Biochemist: We start with a nanobody against a DUF4031 domain-containing protein from Pseudomonadota.

The target is: MTVYVDDMRAQVGPHVLCHMIADTEAELHAMADAIGQPRHRYQGDHYDISWAQRARAVALGAMEITMRQAGSMHSRRKQLGFLGSPHDAVQWLRAHVASTRGRM

The starting nanobody is: QVQLVESGGALVQPGGSLRLSCAASGFTVSNYVMRWYRQAPGKEREWVATIFRGIDSAAYEDSVKGRFTISRDDARNTVYLQMNSLKPEDTAVYYCAKQDKNPATGEPVYSWGQGTQVTVSS

This is the structural model for those sequences.
């Protein structure tokens, strides 16, 4: 059970944003509150946060992952219902895509 | 050497209260994300509560929210779980966990205590 922040750098107006996801909605919302991200910014499965907020999340115990890991974990949750470990996420997605194409 | 020792588990009646303690050695609890898990007979270990490092912000599993409170006492290097309004379905072995990072992969790993038995029975 962990809160994760990725390394995306998306320019949106004056802000550079990244993703914050978590294994549980409860942990995600508690971290958002602690870093000053309002609940209305919730995207239904993640928050988009500034790099300043990202630094605060890491100081409070969020784990840093890559954007590829976050995207792979997001896809895994859509398929299986859970994020799983960031360590195997990219490999899992690669194997899943290969298996799906081989069956088509 | 990292050690976590849970205590305070007991047999209680429904509606009763208990406070569990997790005494830590080999590290400072406020420097780490700390958690409580529980495992009922024949079931997988399930998450109960998390306290983030450095501050008292906490998160709870839906079935315990409003009844359980995770906290820590830095002077005693101890994490607590205050359990109120206990129900028979809260019967389980309760485990304290320290969140670590695998230095090779960066992924989360956990150090566990031995657990303390909570039984809620009429």
């Amino acid at each position: 059970m962990t809160v994760y922040v990725d390394d995306m750098r998306a320019q949106v107006g004056p802000h550079v944003l990244c993703h914050m996801i978590a294994d549980t909605e409860a942990e995600l919302h508690a971290m958002a509150d602690a870093i000053g991200q309002p609940r209305h910014r919730y995207q239904g499965d993640h928050y988009d946060i500034s790099w300043a907020q990202r630094a605060r999340a890491v100081a409070l115990g969020a784990m840093e992952i890559t954007m590829r890991q976050a995207g792979s974990m997001h896809s895994r949750r859509k398929q299986l219902g859970f994020l799983g470990s960031p360590h195997d996420a990219v490999q899992w997605l690669r194997a899943h895509v290969a298996s799906t194409r081989g069956r088509m | 050497q990292v050690q976590l020792v849970e205590s305070g588990g007991a047999l209680v009646q429904p509606g009763g209260s208990l406070r569990l303690s997790c005494a830590a050695s080999g590290f400072t609890v406020s420097n780490y994300v700390m958690r409580w898990y529980r495992q009922a007979p024949g079931k997988e270990r399930e998450w109960v509560a998390t306290i983030f490092r450095g501050i008292d912000s906490a998160a709870y599993e839906d079935s315990v929210k409003g009844r359980f409170t995770i906290s820590r006492d830095d002077a005693r290097n101890t994490v607590y779980l205050q359990m109120n309004s206990l129900k028979p379905e809260d019967t389980a072995v309760y485990y304290c966990a320290k969140q670590d990072k695998n230095p090779a992969t960066g992924e989360p790993v956990y150090s566990w205590g031995q657990g303390t038995q909570v039984t809620v029975s009429s």

How does it sit?

Structural biologist: All structures and binding changes here are computed, not measured. Numbering is sequential along each chain, with no antibody scheme. The nanobody's Arg35, Trp47 and Thr50 gather around target Glu27, with Arg35 forming a salt bridge and also holding target Met1. CDR2 lies against the target helices bearing Ala30 and Leu60, while CDR3 reaches target Met63 and His87. Each step is compared with the baseline, the best design so far.

Biochemist: What does A59V do?

Structural biologist: The nanobody's Ala59, in CDR2, rests against target Ala26 and Glu27. Predicted binding is greatly reduced, and no reliable bound arrangement emerges. A branched side chain probably cannot fit so close to the helix.

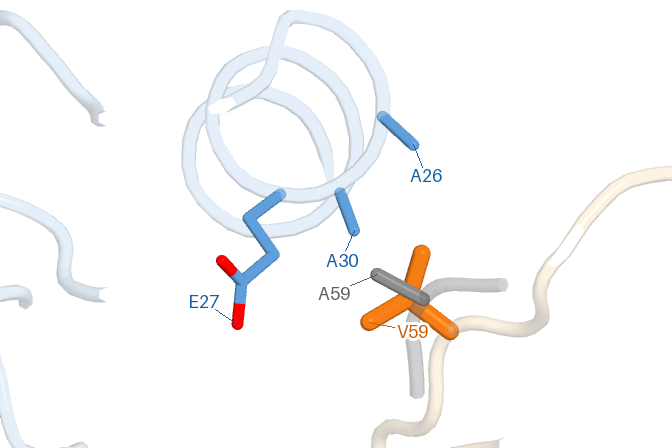
A59V beside target Ala26, Glu27 and Ala30, with the old side chain gray, the new one orange and target residues blue. The close-ups each come from a single predicted structure, whose polar contacts are dashed; some don't hold up in repeat predictions, and the text doesn't count them.

Biochemist: And N102D?

Structural biologist: Asn102, in CDR3, has no lasting contact with the target. The mutation is predicted to be neutral. Aspartate finds no partner either, and the baseline stays.

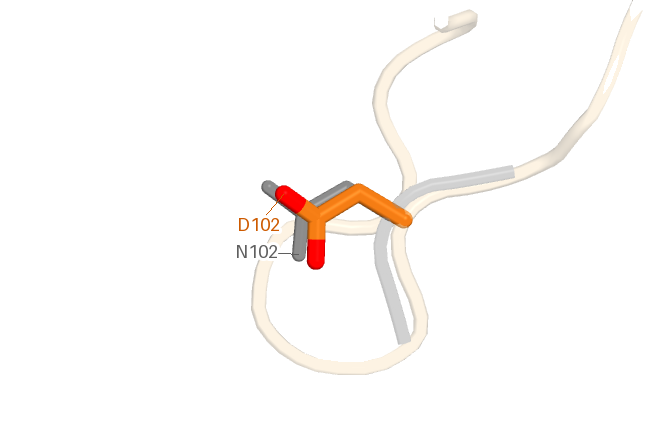
N102D, with no target residue near enough to show.

Biochemist: What about Y110L?

Structural biologist: Tyr110, in CDR3, hydrogen-bonds to the backbone of target Met1. Predicted binding is essentially unchanged, so tyrosine stays. Leucine loses that contact, but the nanobody's Thr105 gains a backbone hydrogen bond to target His87, which may compensate.

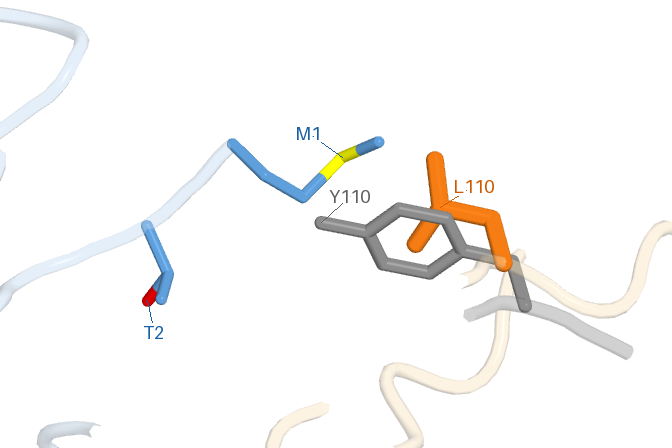
Y110L with target Met1 and Thr2.

Biochemist: How does R53L fare?

Structural biologist: Arg53, in CDR2, lies along target Ala59 to Gly61 and hydrogen-bonds to the backbone of target Val58, Ala59 and Leu60. The variant is predicted to bind worse. Leucine keeps only the backbone-to-backbone bond with Leu60, though it still touches Leu60 and Gly61. Arginine probably suits the exposed carbonyls at this helix end, which a hydrocarbon side chain cannot satisfy.

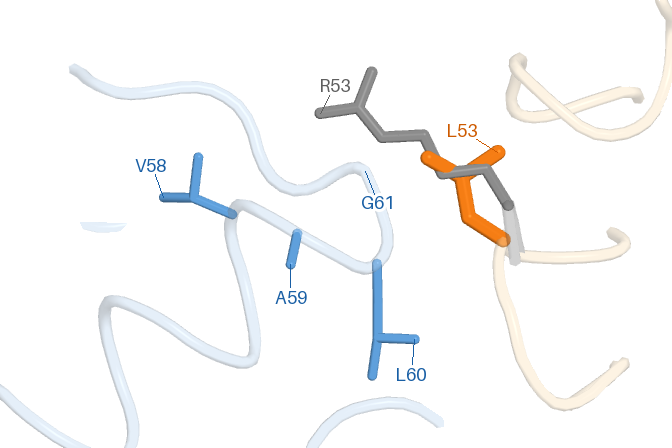
R53L with target Val58, Ala59, Leu60 and Gly61.

Biochemist: And K101R?

Structural biologist: Lys101, in CDR3, leans on target Met63. Predicted binding is about the same, and lysine stays. Arginine makes the same contact, so either long side chain seems to serve.

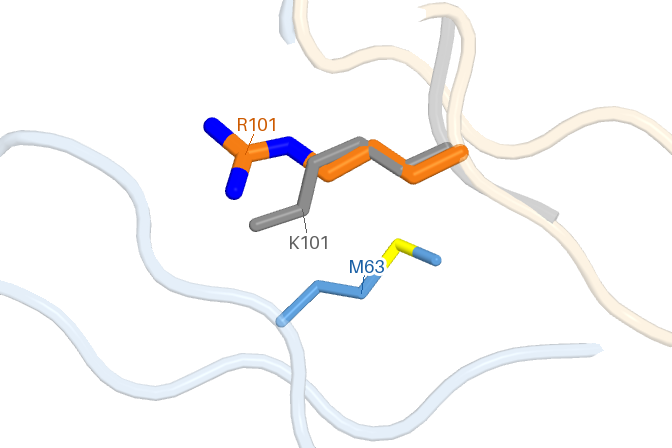
K101R beside target Met63.

Biochemist: What happens with A58G?

Structural biologist: Ala58, in CDR2, only grazes target Ala30. Predicted binding is improved, and A58G joins the baseline. Glycine is just as marginal a contact, and the nanobody's Arg53 lets go of target Ala59, so the contacts don't explain the gain. Extra backbone freedom is one possibility.

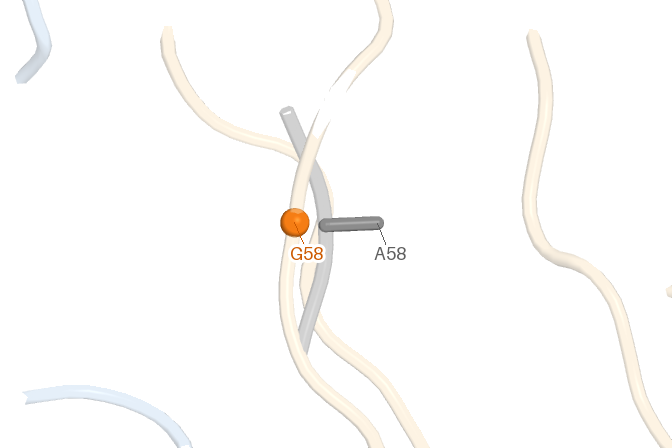
A58G, with no target residue close enough to draw.

Biochemist: What about E107D?

Structural biologist: Glu107, in CDR3, hydrogen-bonds to target Ser85 and touches His87. This mutation is predicted to be beneficial and is carried forward. Aspartate trades the Ser85 bond for hydrogen bonds to the backbone and side chain of His87. The shorter reach apparently places the same charge better.

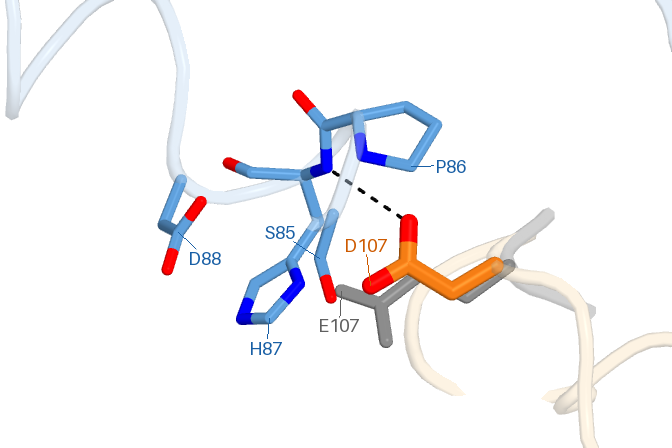
E107D with target Ser85, Pro86, His87 and Asp88.

Biochemist: And S57Y together with A59S?

Structural biologist: In CDR2, Ser57 brushes target Ala34, while Ala59 sits against target Ala26 and Glu27. The pair is predicted to bind worse. Tyr57 contacts target Ala30 and Ala34 and hydrogen-bonds to Asp33, but Ser59 hardly meets the helix. Losing alanine's snug fit may outweigh those additions, though neither mutation is isolated.

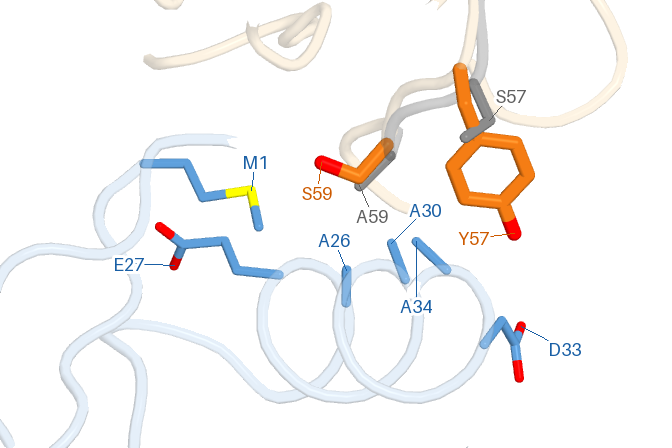
S57Y and A59S with target Ala26, Glu27, Ala30, Asp33 and Ala34.

Biochemist: What does Y110S do?

Structural biologist: In this baseline, Tyr110 hydrogen-bonds to target Thr2 as well as the Met1 backbone. Predicted binding is reduced. Serine holds neither, and the nanobody's Thr105 loses its contact with target His87 while Asp107 loses its hydrogen bonds there. The cost may come partly from a shift in CDR3.

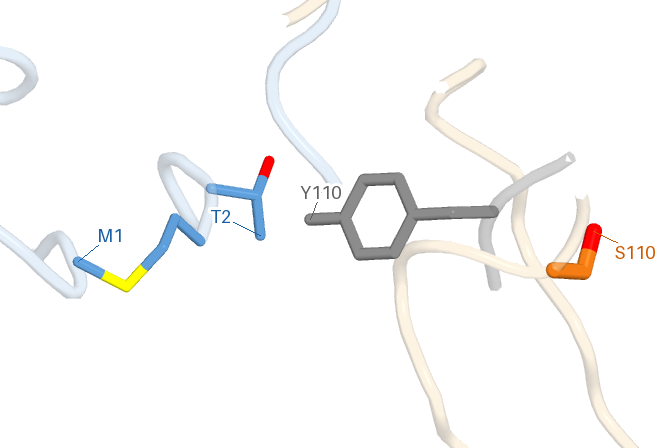
Y110S with target Met1 and Thr2.

Biochemist: How about Q99H with P108R?

Structural biologist: Both are in CDR3. Gln99 skims target Met1, Thr2, Gly61 and Met63, and Pro108 rests on Thr2 and Met63. Together they are predicted to be deleterious. His99 only grazes Met1, while Arg108 gains a salt bridge to target Asp23 and a hydrogen bond to Tyr4. However, the nanobody's Asp107 swaps its bonds to target His87 for Ser85, which may cost more than the new contacts return.

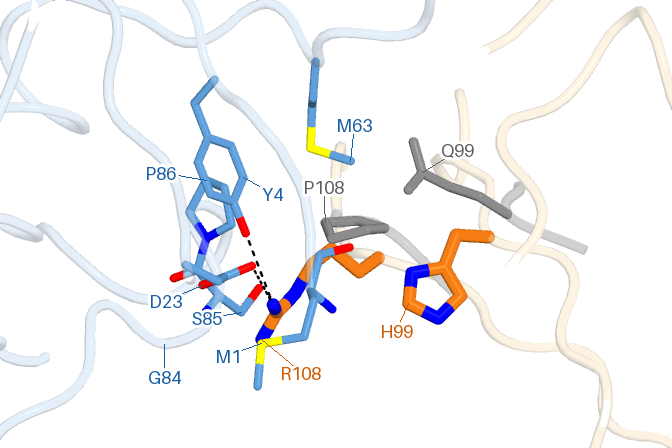
Q99H and P108R with target Met1, Tyr4, Asp23, Met63 and Pro86.

Biochemist: And R53M with P108V?

Structural biologist: Arg53 hydrogen-bonds to the backbone of target Val58 and Leu60, and Pro108 touches target Thr2 and Met63. Predicted binding is reduced. Valine keeps proline's contacts, but methionine loses the Val58 bond, and Asp107 loses its bond to the target's His87 side chain. The earlier R53L makes the missing arginine a plausible cause, without clearing P108V.

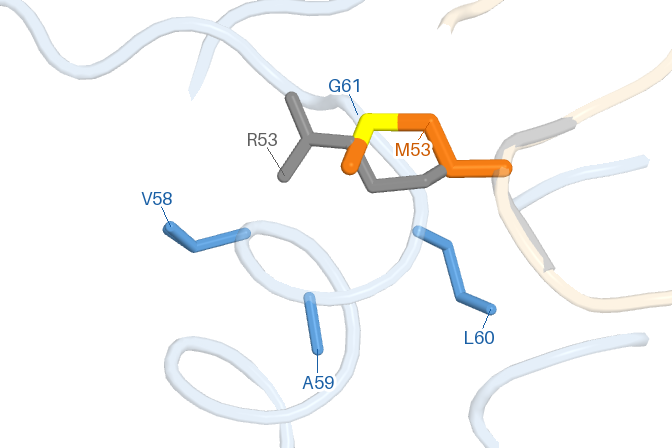
R53M with target Val58, Ala59, Leu60 and Gly61.

Biochemist: What about Y110D?

Structural biologist: Tyr110 again starts out bonded to target Met1 and Thr2. The variant is predicted to bind worse. Aspartate makes no stable contact, Lys101 leaves target Met63, and Thr105 and Asp107 lose contacts with target His87. As with serine, the disturbance seems to spread along CDR3.

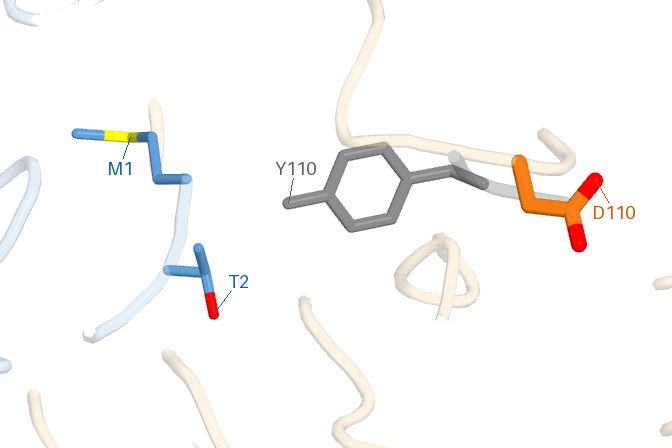
Y110D with target Met1 and Thr2.

Biochemist: And N102D combined with Y110N?

Structural biologist: Asn102 has no steady partner, while Tyr110 has its bonds to target Met1 and Thr2. The pair is predicted to bind better, and both enter the baseline. Neither new residue holds the target, but framework Tyr37 now touches Met1, and the CDR3 contacts with target His87 survive. That may distinguish it from Y110S and Y110D, though it hardly explains a gain. N102D alone is predicted to be neutral in the starting design, but Y110N never appears alone, so the credit stays with the pair.

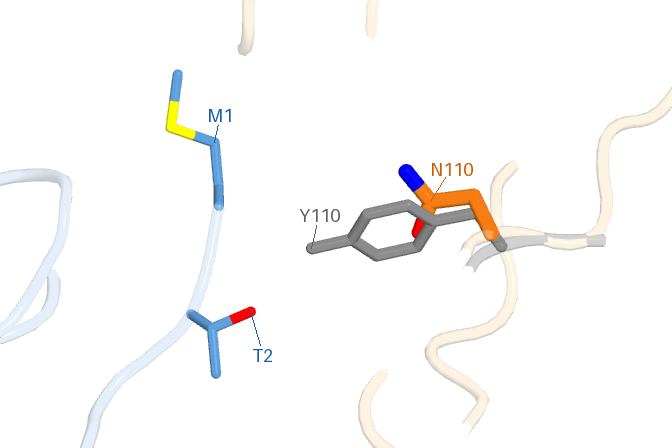
Y110N with target Met1 and Thr2.

Biochemist: What does D107E do here?

Structural biologist: Asp107 nestles against target Ser85, Pro86 and His87, hydrogen-bonding to the histidine's backbone and side chain. Restoring glutamate is predicted to be deleterious. It bonds to Ser85 instead and loses Pro86, supporting the idea that side-chain length matters here.

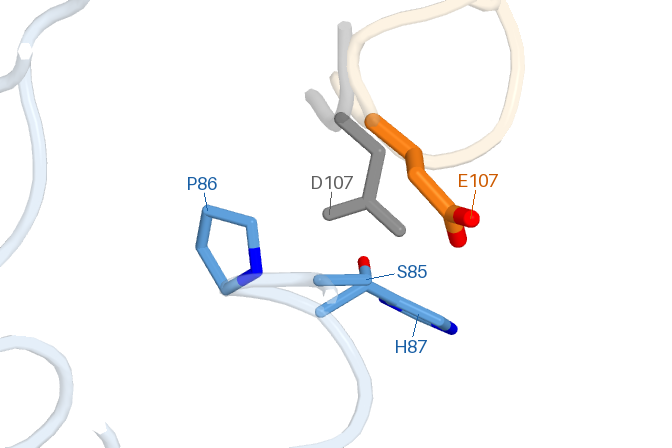
D107E with target Ser85, Pro86 and His87.

Biochemist: How does A59L fare?

Structural biologist: The nanobody's Ala59 still lies against target Ala26 and Glu27. Predicted binding is sharply reduced. Leucine touches the same residues, but framework Trp47 loses target Thr24. As with valine, extra bulk probably prevents close seating.

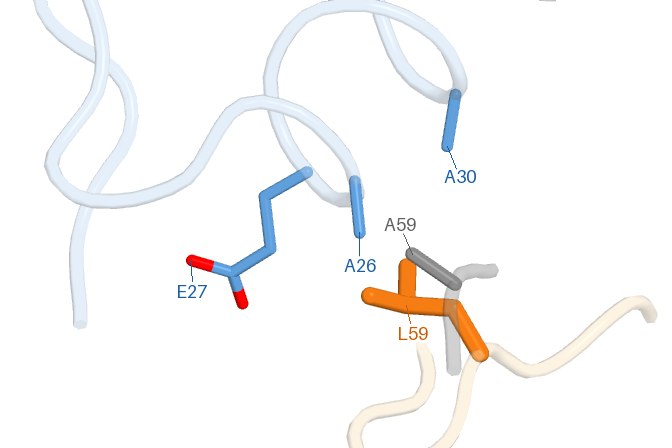
A59L with target Ala26, Glu27 and Ala30.

Biochemist: What about F52Y with D107S?

Structural biologist: Phe52, in CDR2, presses on target Ala30 and Met31, and Asp107 grips the target's Ser85 to His87 stretch. This variant is predicted to bind far worse. Tyr52 adds a hydrogen bond to the backbone of target Glu27, while Ser107 bonds to Ser85 and the His87 backbone but misses the histidine side chain. A hydroxyl in a hydrophobic spot, the lost carboxylate, or both could be responsible.

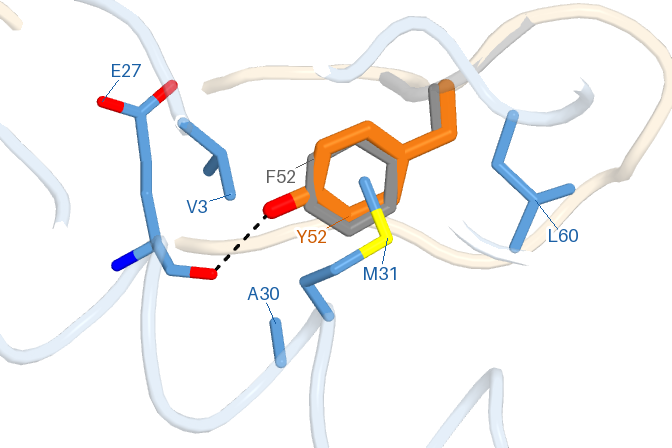
F52Y with target Val3, Glu27, Ala30, Met31 and Leu60.

Biochemist: And G54L with K101R?

Structural biologist: Gly54, in CDR2, has no persistent contact, and Lys101 touches target Met63. Predicted binding is effectively unchanged, so neither is kept. Leu54 merely brushes target Ala59 and Arg101 retains Met63. Arg53 regains its bond to the target's Ala59 backbone, without evident benefit.

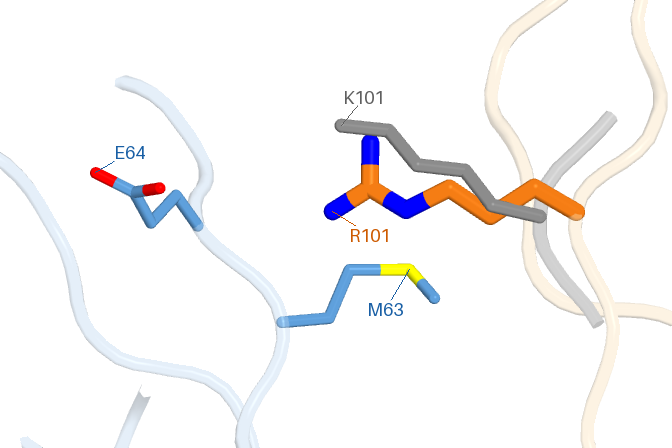
K101R with target Met63 and Glu64.

Biochemist: Which design is best overall?

Structural biologist: The one carrying A58G, N102D, E107D and Y110N. It is predicted to bind far better than the start, with a confidently modelled interface.

Its sequence is: QVQLVESGGALVQPGGSLRLSCAASGFTVSNYVMRWYRQAPGKEREWVATIFRGIDSGAYEDSVKGRFTISRDDARNTVYLQMNSLKPEDTAVYYCAKQDKDPATGDPVNSWGQGTQVTVSS

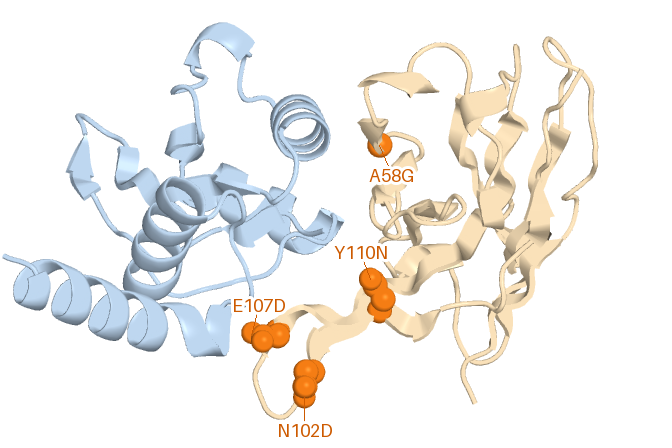
The whole complex, with the target pale blue, the nanobody pale orange and side chains that differ from the start as orange spheres.

Biochemist: So what does this target want from a binder?

Structural biologist: The predictions favor a small alanine at binder position 59 against target Ala26 and Glu27, arginine at 53 for the backbone around target Val58, and aspartate at 107 for target His87. They also favor Gly58, and Asp102 with Asn110, for less clear reasons. Lysine or arginine serves at 101. Phe52 and Pro108 supply hydrophobic contact and look worth keeping, though they change only in paired mutations. Arg35, Trp47 and Thr50 hold the target's Met1 and Glu27 region but are never varied.

The predictions argue against bulk at 59, a hydrophobic replacement at 53, glutamate at 107, and serine or aspartate at 110. Be wary of adding contacts when doing so loosens the fit against the target helix or the hold on His87.